Client: The target is the chemotaxis protein CheW from Pseudomonadota: MLFMQFKIDDDRYVIEAKDIIEIVPFANLKRIPKAPPYVAGLLNYRGDTVPVIDVCFLMSEKLCEFKLSSRIALVNYKDDEGKLVCLGLLIEHLTETVRFDEKDFSNSGVALKDNPYLGKVVIDNNCIVQMVNIRKIIPEEAREILFNGSYSG

The starting minibinder is: MNIFKKIKEFLKEEEGELEIEKNKLLSREEAKKLGKEIIKLIKKKLPNAEVYLILTYLSKEEIERGIKPGLKVIKDKEGEILVPIYINN

Predicted complex (target, then binder):
Amino acid sequence: MLFMQFKIDDDRYVIEAKDIIEIVPFANLKRIPKAPPYVAGLLNYRGDTVPVIDVCFLMSEKLCEFKLSSRIALVNYKDDEGKLVCLGLLIEHLTETVRFDEKDFSNSGVALKDNPYLGKVVIDNNCIVQMVNIRKIIPEEAREILFNGSYSG
Amino acid sequence: MNIFKKIKEFLKEEEGELEIEKNKLLSREEAKKLGKEIIKLIKKKLPNAEVYLILTYLSKEEIERGIKPGLKVIKDKEGEILVPIYINN
């Protein structure tokens, strides 16, 4: 399996490369008034409006810093109706590619109710690396704000 | 040896990683053009391969800190192929 790796407070995470469209620079985003704090805002991506989640805040309650390694990963997000939409993930230290065999992943044995996006784990160089499930990355409360698809095209 | 010959030889491996360094960042359009040519080459050699092209911004500050512009070709045992290309916006 092919992954892009990122870190939060020295903890290693991976997202599947097949879900990634493009990785763009950290940019100023249009704020969404009254959105949850992990909603970073709106990105203008080639003329399209793309909602952006601050993954650093989502996982650690600390906003992503405007750093050299901070990026917006544009991913294919599958909504509850199975429709693919573009989602931005604001992440620090998203610069490395890694390979792991599917057979080397195991269940973490710990599941927290507030982090359903955390998946299986693998050991690499005596470090735990954890998969992030893009399909579960958006909290239920934010899905209606970001992807309420009542608009006709 | 040019990058396409290096990629052809690498595709013979069951899995692994090929890194190709460049002296400067490609523009987004240059990287898209190069990426399409690489995908075409891979598909000719491996018609059933799933190939993912990812364009990744790399800042001048990161280059000055020693991160090299260029691209990679990464192949897993399942035959998936990833081509990350560093770009300048």

Consultant: All structures and binding outcomes here are computed predictions, not measurements.

Client: What happens with L55S, T56V, Y57K and I81V in the binder?

Consultant: The modelled interface improves, making this design the current lead. Binder positions 55 and 57 keep their backbone hydrogen bonds to target Ile23, pairing strand with strand. Lys57 gives up tyrosine's contacts with target Arg71 but lies against Val24 and Pro25, and binder Ser59 now reaches Pro25 too. Val56 and Val81 keep their predecessors' contacts. No single swap can take the credit.

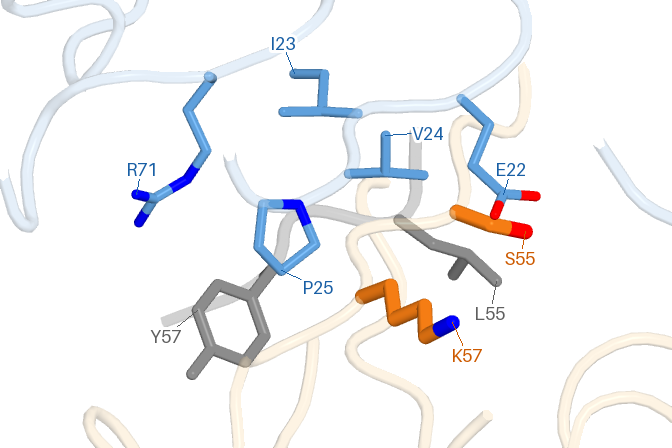
Y57K and L55S near target Glu22 to Pro25 and Arg71, with old side chains gray, new ones orange and target residues blue. Only one of the repeated predictions is pictured each time, with dashes for its possible hydrogen bonds; some don't hold up in repeat predictions, and the text doesn't count them.

Client: And E61D, E62Y, E78D and L82D?

Consultant: The modelled interface deteriorates sharply, leaving no reliable placement for the binder. In the current lead, Glu61 rests on target Leu68, Glu62 forms a salt bridge with Arg71, and Leu82 touches Ala17. Removing that bridge and putting a charge at a nonpolar contact are both plausible costs.

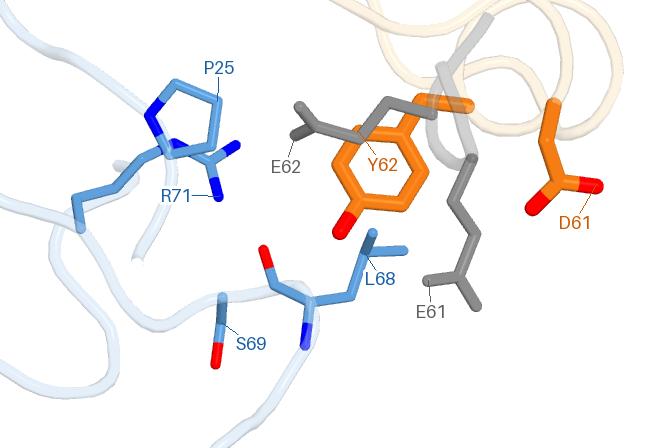
E62Y and E61D overlaid on the earlier pose, near target Pro25, Leu68, Ser69 and Arg71.

Client: What about Y52L, V56I, E62A and K75D?

Consultant: A large deterioration, with the modelled binding position uncertain. Alanine cannot keep the salt bridge to target Arg71, and leucine replaces the ring lying against target Lys18. Either could matter, though the strand swaps at 56 and 75, beside target Ile23 and Arg99, cannot be excluded.

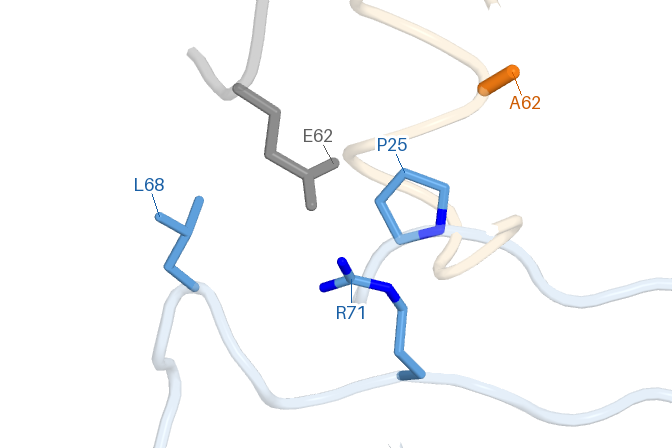
E62A overlaid on the earlier pose, near target Pro25, Leu68 and Arg71.

Client: How do G16E, Y52N, K57L and D76L fare?

Consultant: The modelled interface deteriorates badly, and no dependable complex emerges. The ring at 52 disappears, Lys57 is replaced in the paired strand, and leucine cannot reproduce Asp76's hydrogen bond to the backbone of target Met1. The blame cannot be divided.

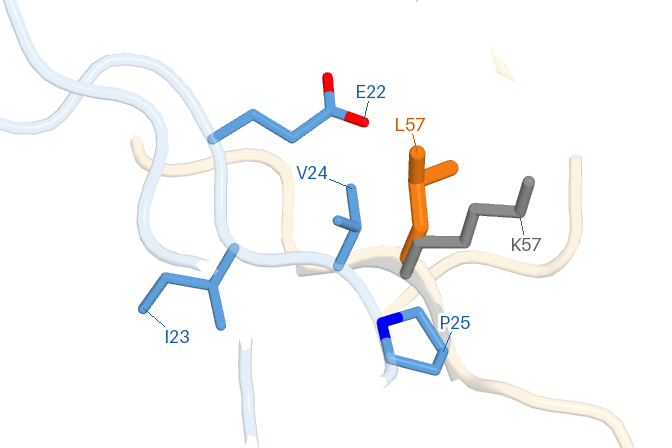
K57L overlaid on the earlier pose, near target Glu22 to Pro25.

Client: Suppose the binder takes E15V, E17Q, Y52G and E78I?

Consultant: The modelled interface deteriorates greatly, and its geometry is unresolved. Isoleucine removes a negative charge near target Asp101, which sounds helpful. But valine cannot keep Glu15's salt bridge to target Arg99, and glycine leaves no side chain against Lys18.

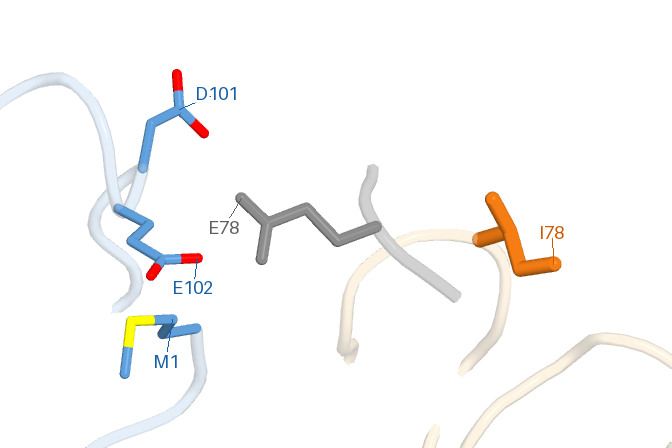
E78I overlaid on the earlier pose, near target Met1, Asp101 and Glu102.

Client: What do R28Y and G70S do?

Consultant: The modelled interface improves, and this design becomes the current lead. Arg28, on a binder helix, formed a salt bridge with target Glu22 but also sat against the like-charged Arg46. Tyrosine keeps the Arg46 contact without the repulsion, which may outweigh the lost bridge. Binder Ser55 now hydrogen-bonds to Glu22, and Asn89 gains a backbone hydrogen bond to Arg46. Ser70 only grazes target Thr95 and Glu96, but may contribute.

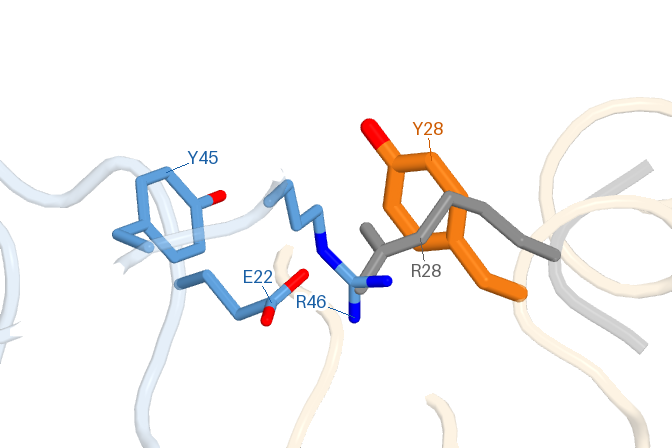
R28Y beside target Glu22, Tyr45 and Arg46.

Client: How about Y52F with L53F?

Consultant: The modelled interface deteriorates steeply. Tyr52 lies against both Ala17 and Lys18 in a target helix, whereas phenylalanine keeps only Lys18. Phe53 merely brushes target Ile21. Binder Asn89 loses its bond to Arg46, and new hydrogen bonds from binder Glu78 to the target backbone evidently do not compensate.

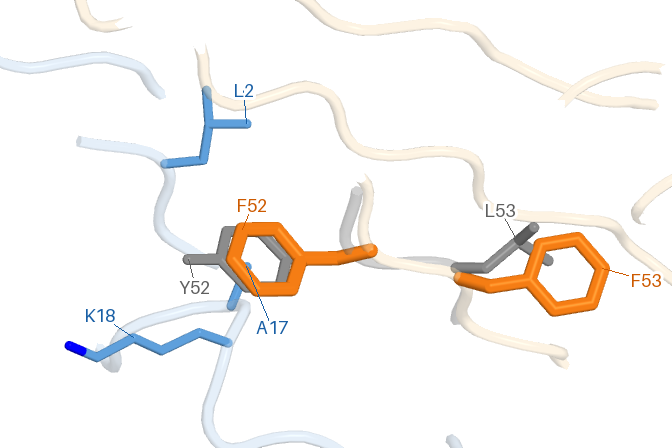
Y52F and L53F near target Leu2, Ala17 and Lys18.

Client: And N23D, S55L, K57L and I74A?

Consultant: They bring a large deterioration in the modelled interface. Positions 55 and 57 lose steady contact, including their pairing with target Ile23. Ala74 gives up isoleucine's packing against target Leu2, Thr97 and Val98, and binder Ile54 leaves Ala17. The starting design pairs with Leu55 in place, so that leucine alone is an unconvincing explanation.

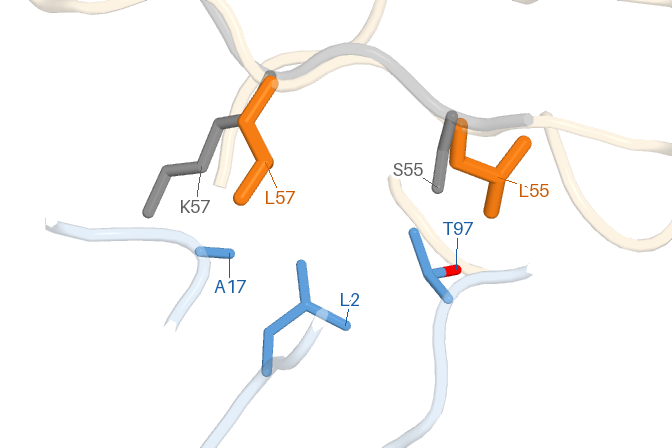
K57L and S55L, with the old binder overlaid on the new pose, near target Leu2, Ala17 and Thr97.

Client: What comes of K44E and Y52F?

Consultant: The modelled interface deteriorates markedly. Binder position 44 has no stable target contact with either charge. Phe52 again misses target Ala17, and the bond from binder Asn89 to Arg46 disappears. That points toward position 52, although the charge reversal could act indirectly.

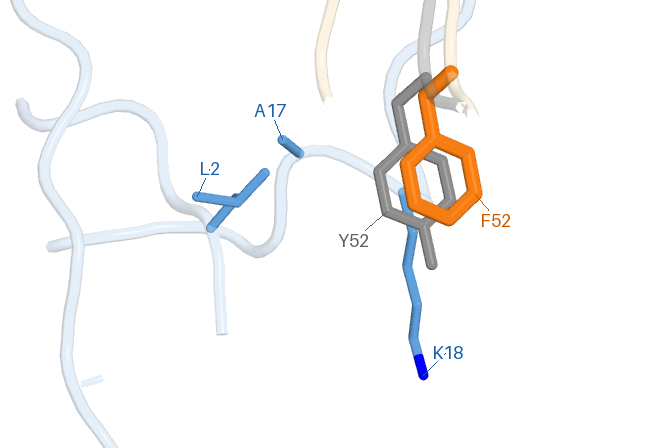
Y52F beside target Leu2, Ala17 and Lys18.

Client: What about E15Y and I54Y?

Consultant: Here the modelled interface deteriorates a great deal. Tyr15 loses the salt bridge to target Arg99 and finds no lasting replacement. Ile54 nestles against target Met4, Ala17 and Ile20, while tyrosine touches Ile20 and Ile23 instead. That nonpolar patch may suit a compact, branched side chain better than a long ring.

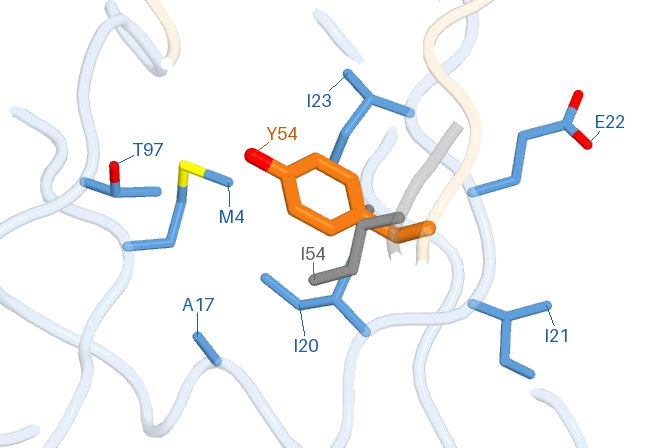
I54Y among target Met4, Ala17, Ile20 to Ile23 and Thr97.

Client: How do I74L and P84I compare?

Consultant: The modelled interface is essentially unchanged, so the current lead stays. Leu74 still rests on target Leu2 and Thr97, though no longer on Val98, and position 84 only skims the target with either residue. Similar nonpolar bulk seems sufficient at 74 in this pairing.

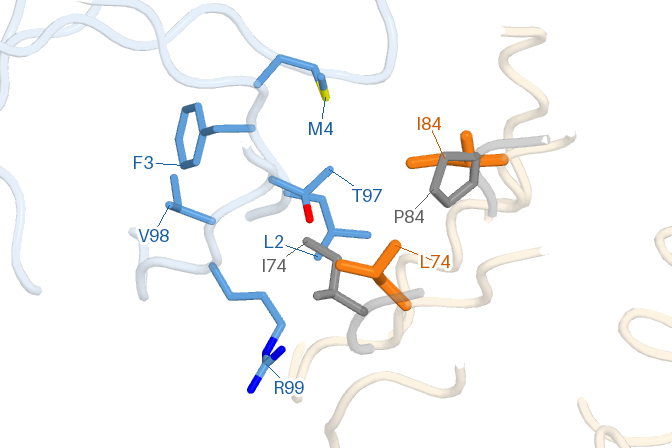
I74L and P84I near target Leu2 to Met4 and Thr97 to Arg99.

Client: And I74L paired with Y52F?

Consultant: This time the modelled interface deteriorates severely. Phe52 misses target Ala17, Leu74 makes only glancing contact with Leu2 and Thr97, and binder Asn89 lets go of Arg46. Since I74L is tolerated alongside P84I, Y52F is the stronger suspect.

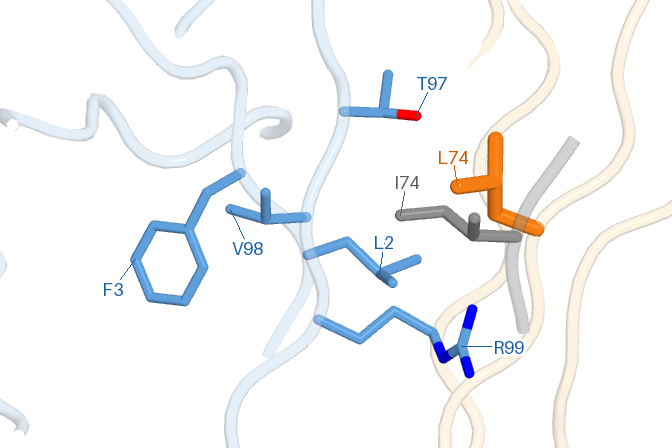
I74L near target Leu2, Phe3 and Thr97 to Arg99.

Client: What happens with S27T and Y52F?

Consultant: The modelled interface again deteriorates by a wide margin. S27T is a mild loop swap without steady target contact, while Phe52 once more loses target Ala17. Binder Glu78 gains hydrogen bonds to the target backbone, without rescue. Tyrosine's hydroxyl appears to matter, perhaps by positioning the ring, but the contacts reveal no hydrogen bond that explains so large an effect.

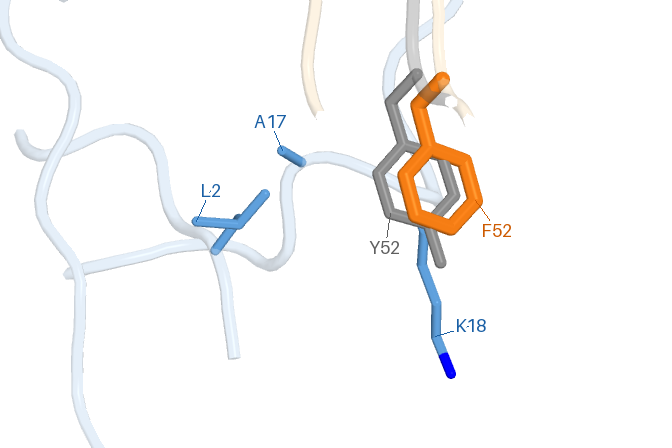
Y52F near target Leu2, Ala17 and Lys18.

Client: What of Y28D, L58Y, E61M and P69Q?

Consultant: A large deterioration follows in the modelled interface. Asp28 forms a salt bridge with target Arg46 but sits near the like-charged Glu22, mirroring arginine's problem. Gln69 loses proline's packing on target Arg71 and Leu94, while positions 58 and 61 change their contacts little. Binder Lys57 shifts from Pro25 toward Arg46, and the Ser55 bond to Glu22 and Asn89 bond to Arg46 vanish. One new salt bridge apparently cannot repay these losses.

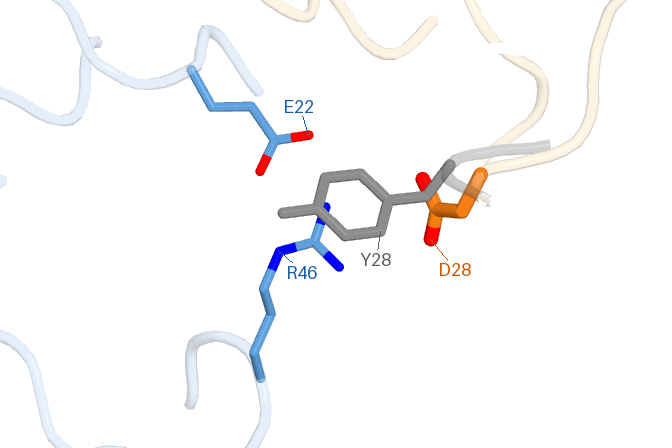
Y28D beside target Glu22 and Arg46.

Client: And Y52W with E62T?

Consultant: The modelled interface deteriorates drastically, with no trustworthy docked arrangement. Tryptophan may be too bulky beside target Ala17 and Lys18, and threonine lacks the charge for Glu62's salt bridge to Arg71. Either could be responsible.

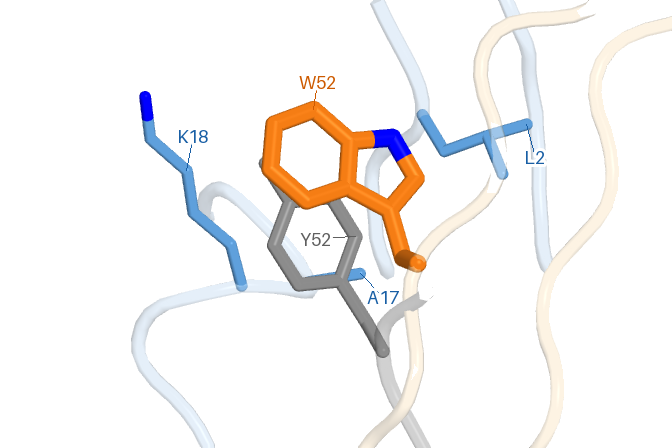
Y52W near target Leu2, Ala17 and Lys18.

Client: How do Y28R, S55L, V56P and L71R fare?

Consultant: The modelled interface deteriorates heavily, and the binder's placement is doubtful. Arg28 would restore the like charge beside target Arg46, and Leu55 cannot make serine's hydrogen bond to Glu22. Proline probably distorts the paired strand, while Arg71 in the binder puts a charge where leucine lay against target Leu94, Glu96 and Thr97.

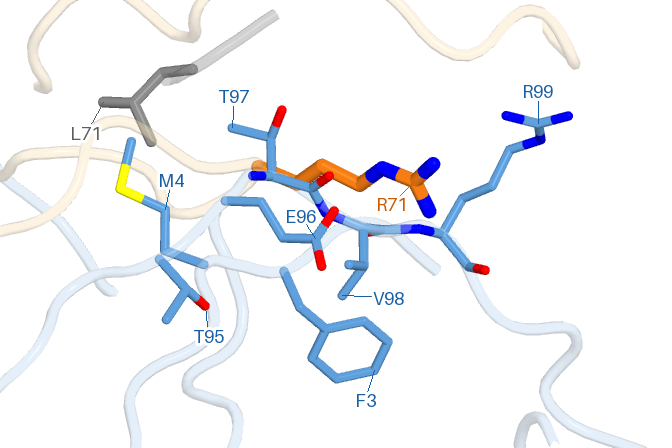
L71R overlaid on the earlier pose, near target Phe3, Met4 and Thr95 to Arg99.

Client: Which design is best overall?

Consultant: The one carrying L55S, T56V, Y57K and I81V, plus R28Y and G70S. Its modelled interface is confidently predicted and greatly improved over the start: MNIFKKIKEFLKEEEGELEIEKNKLLSYEEAKKLGKEIIKLIKKKLPNAEVYLISVKLSKEEIERGIKPSLKVIKDKEGEVLVPIYINN

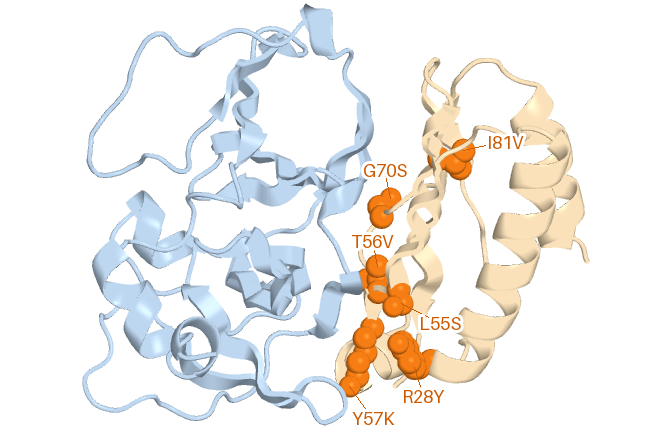
The final complex, with the target pale blue, the binder pale orange and side chains that differ from the start as orange spheres.

Client: What does this target want from a binder?

Consultant: The predictions favor a strand paired with target Ile23 through binder positions 55 and 57, with Ser55 hydrogen-bonding to Glu22 and Lys57 lying along Val24 and Pro25. They favor tyrosine at 52 against target Ala17 and Lys18, and an uncharged ring at 28, where the target presents both Glu22 and Arg46.

Nonpolar side chains at binder positions 54, 69, 71, 74 and 82 carry much of the packing, with leucine apparently acceptable at 74. Binder Glu15 and Glu17 meet target Arg99, Glu62 meets Arg71, and Asp76 bonds to the Met1 backbone.

The predictions argue against replacing Tyr52, even with phenylalanine, and against a charge at 28, a bulky ring at 54, alanine at 74, proline in the paired strand, or losing the salt bridges to target Arg71 and Arg99. Every design combines swaps, so these remain inferences, with Tyr52 the best supported.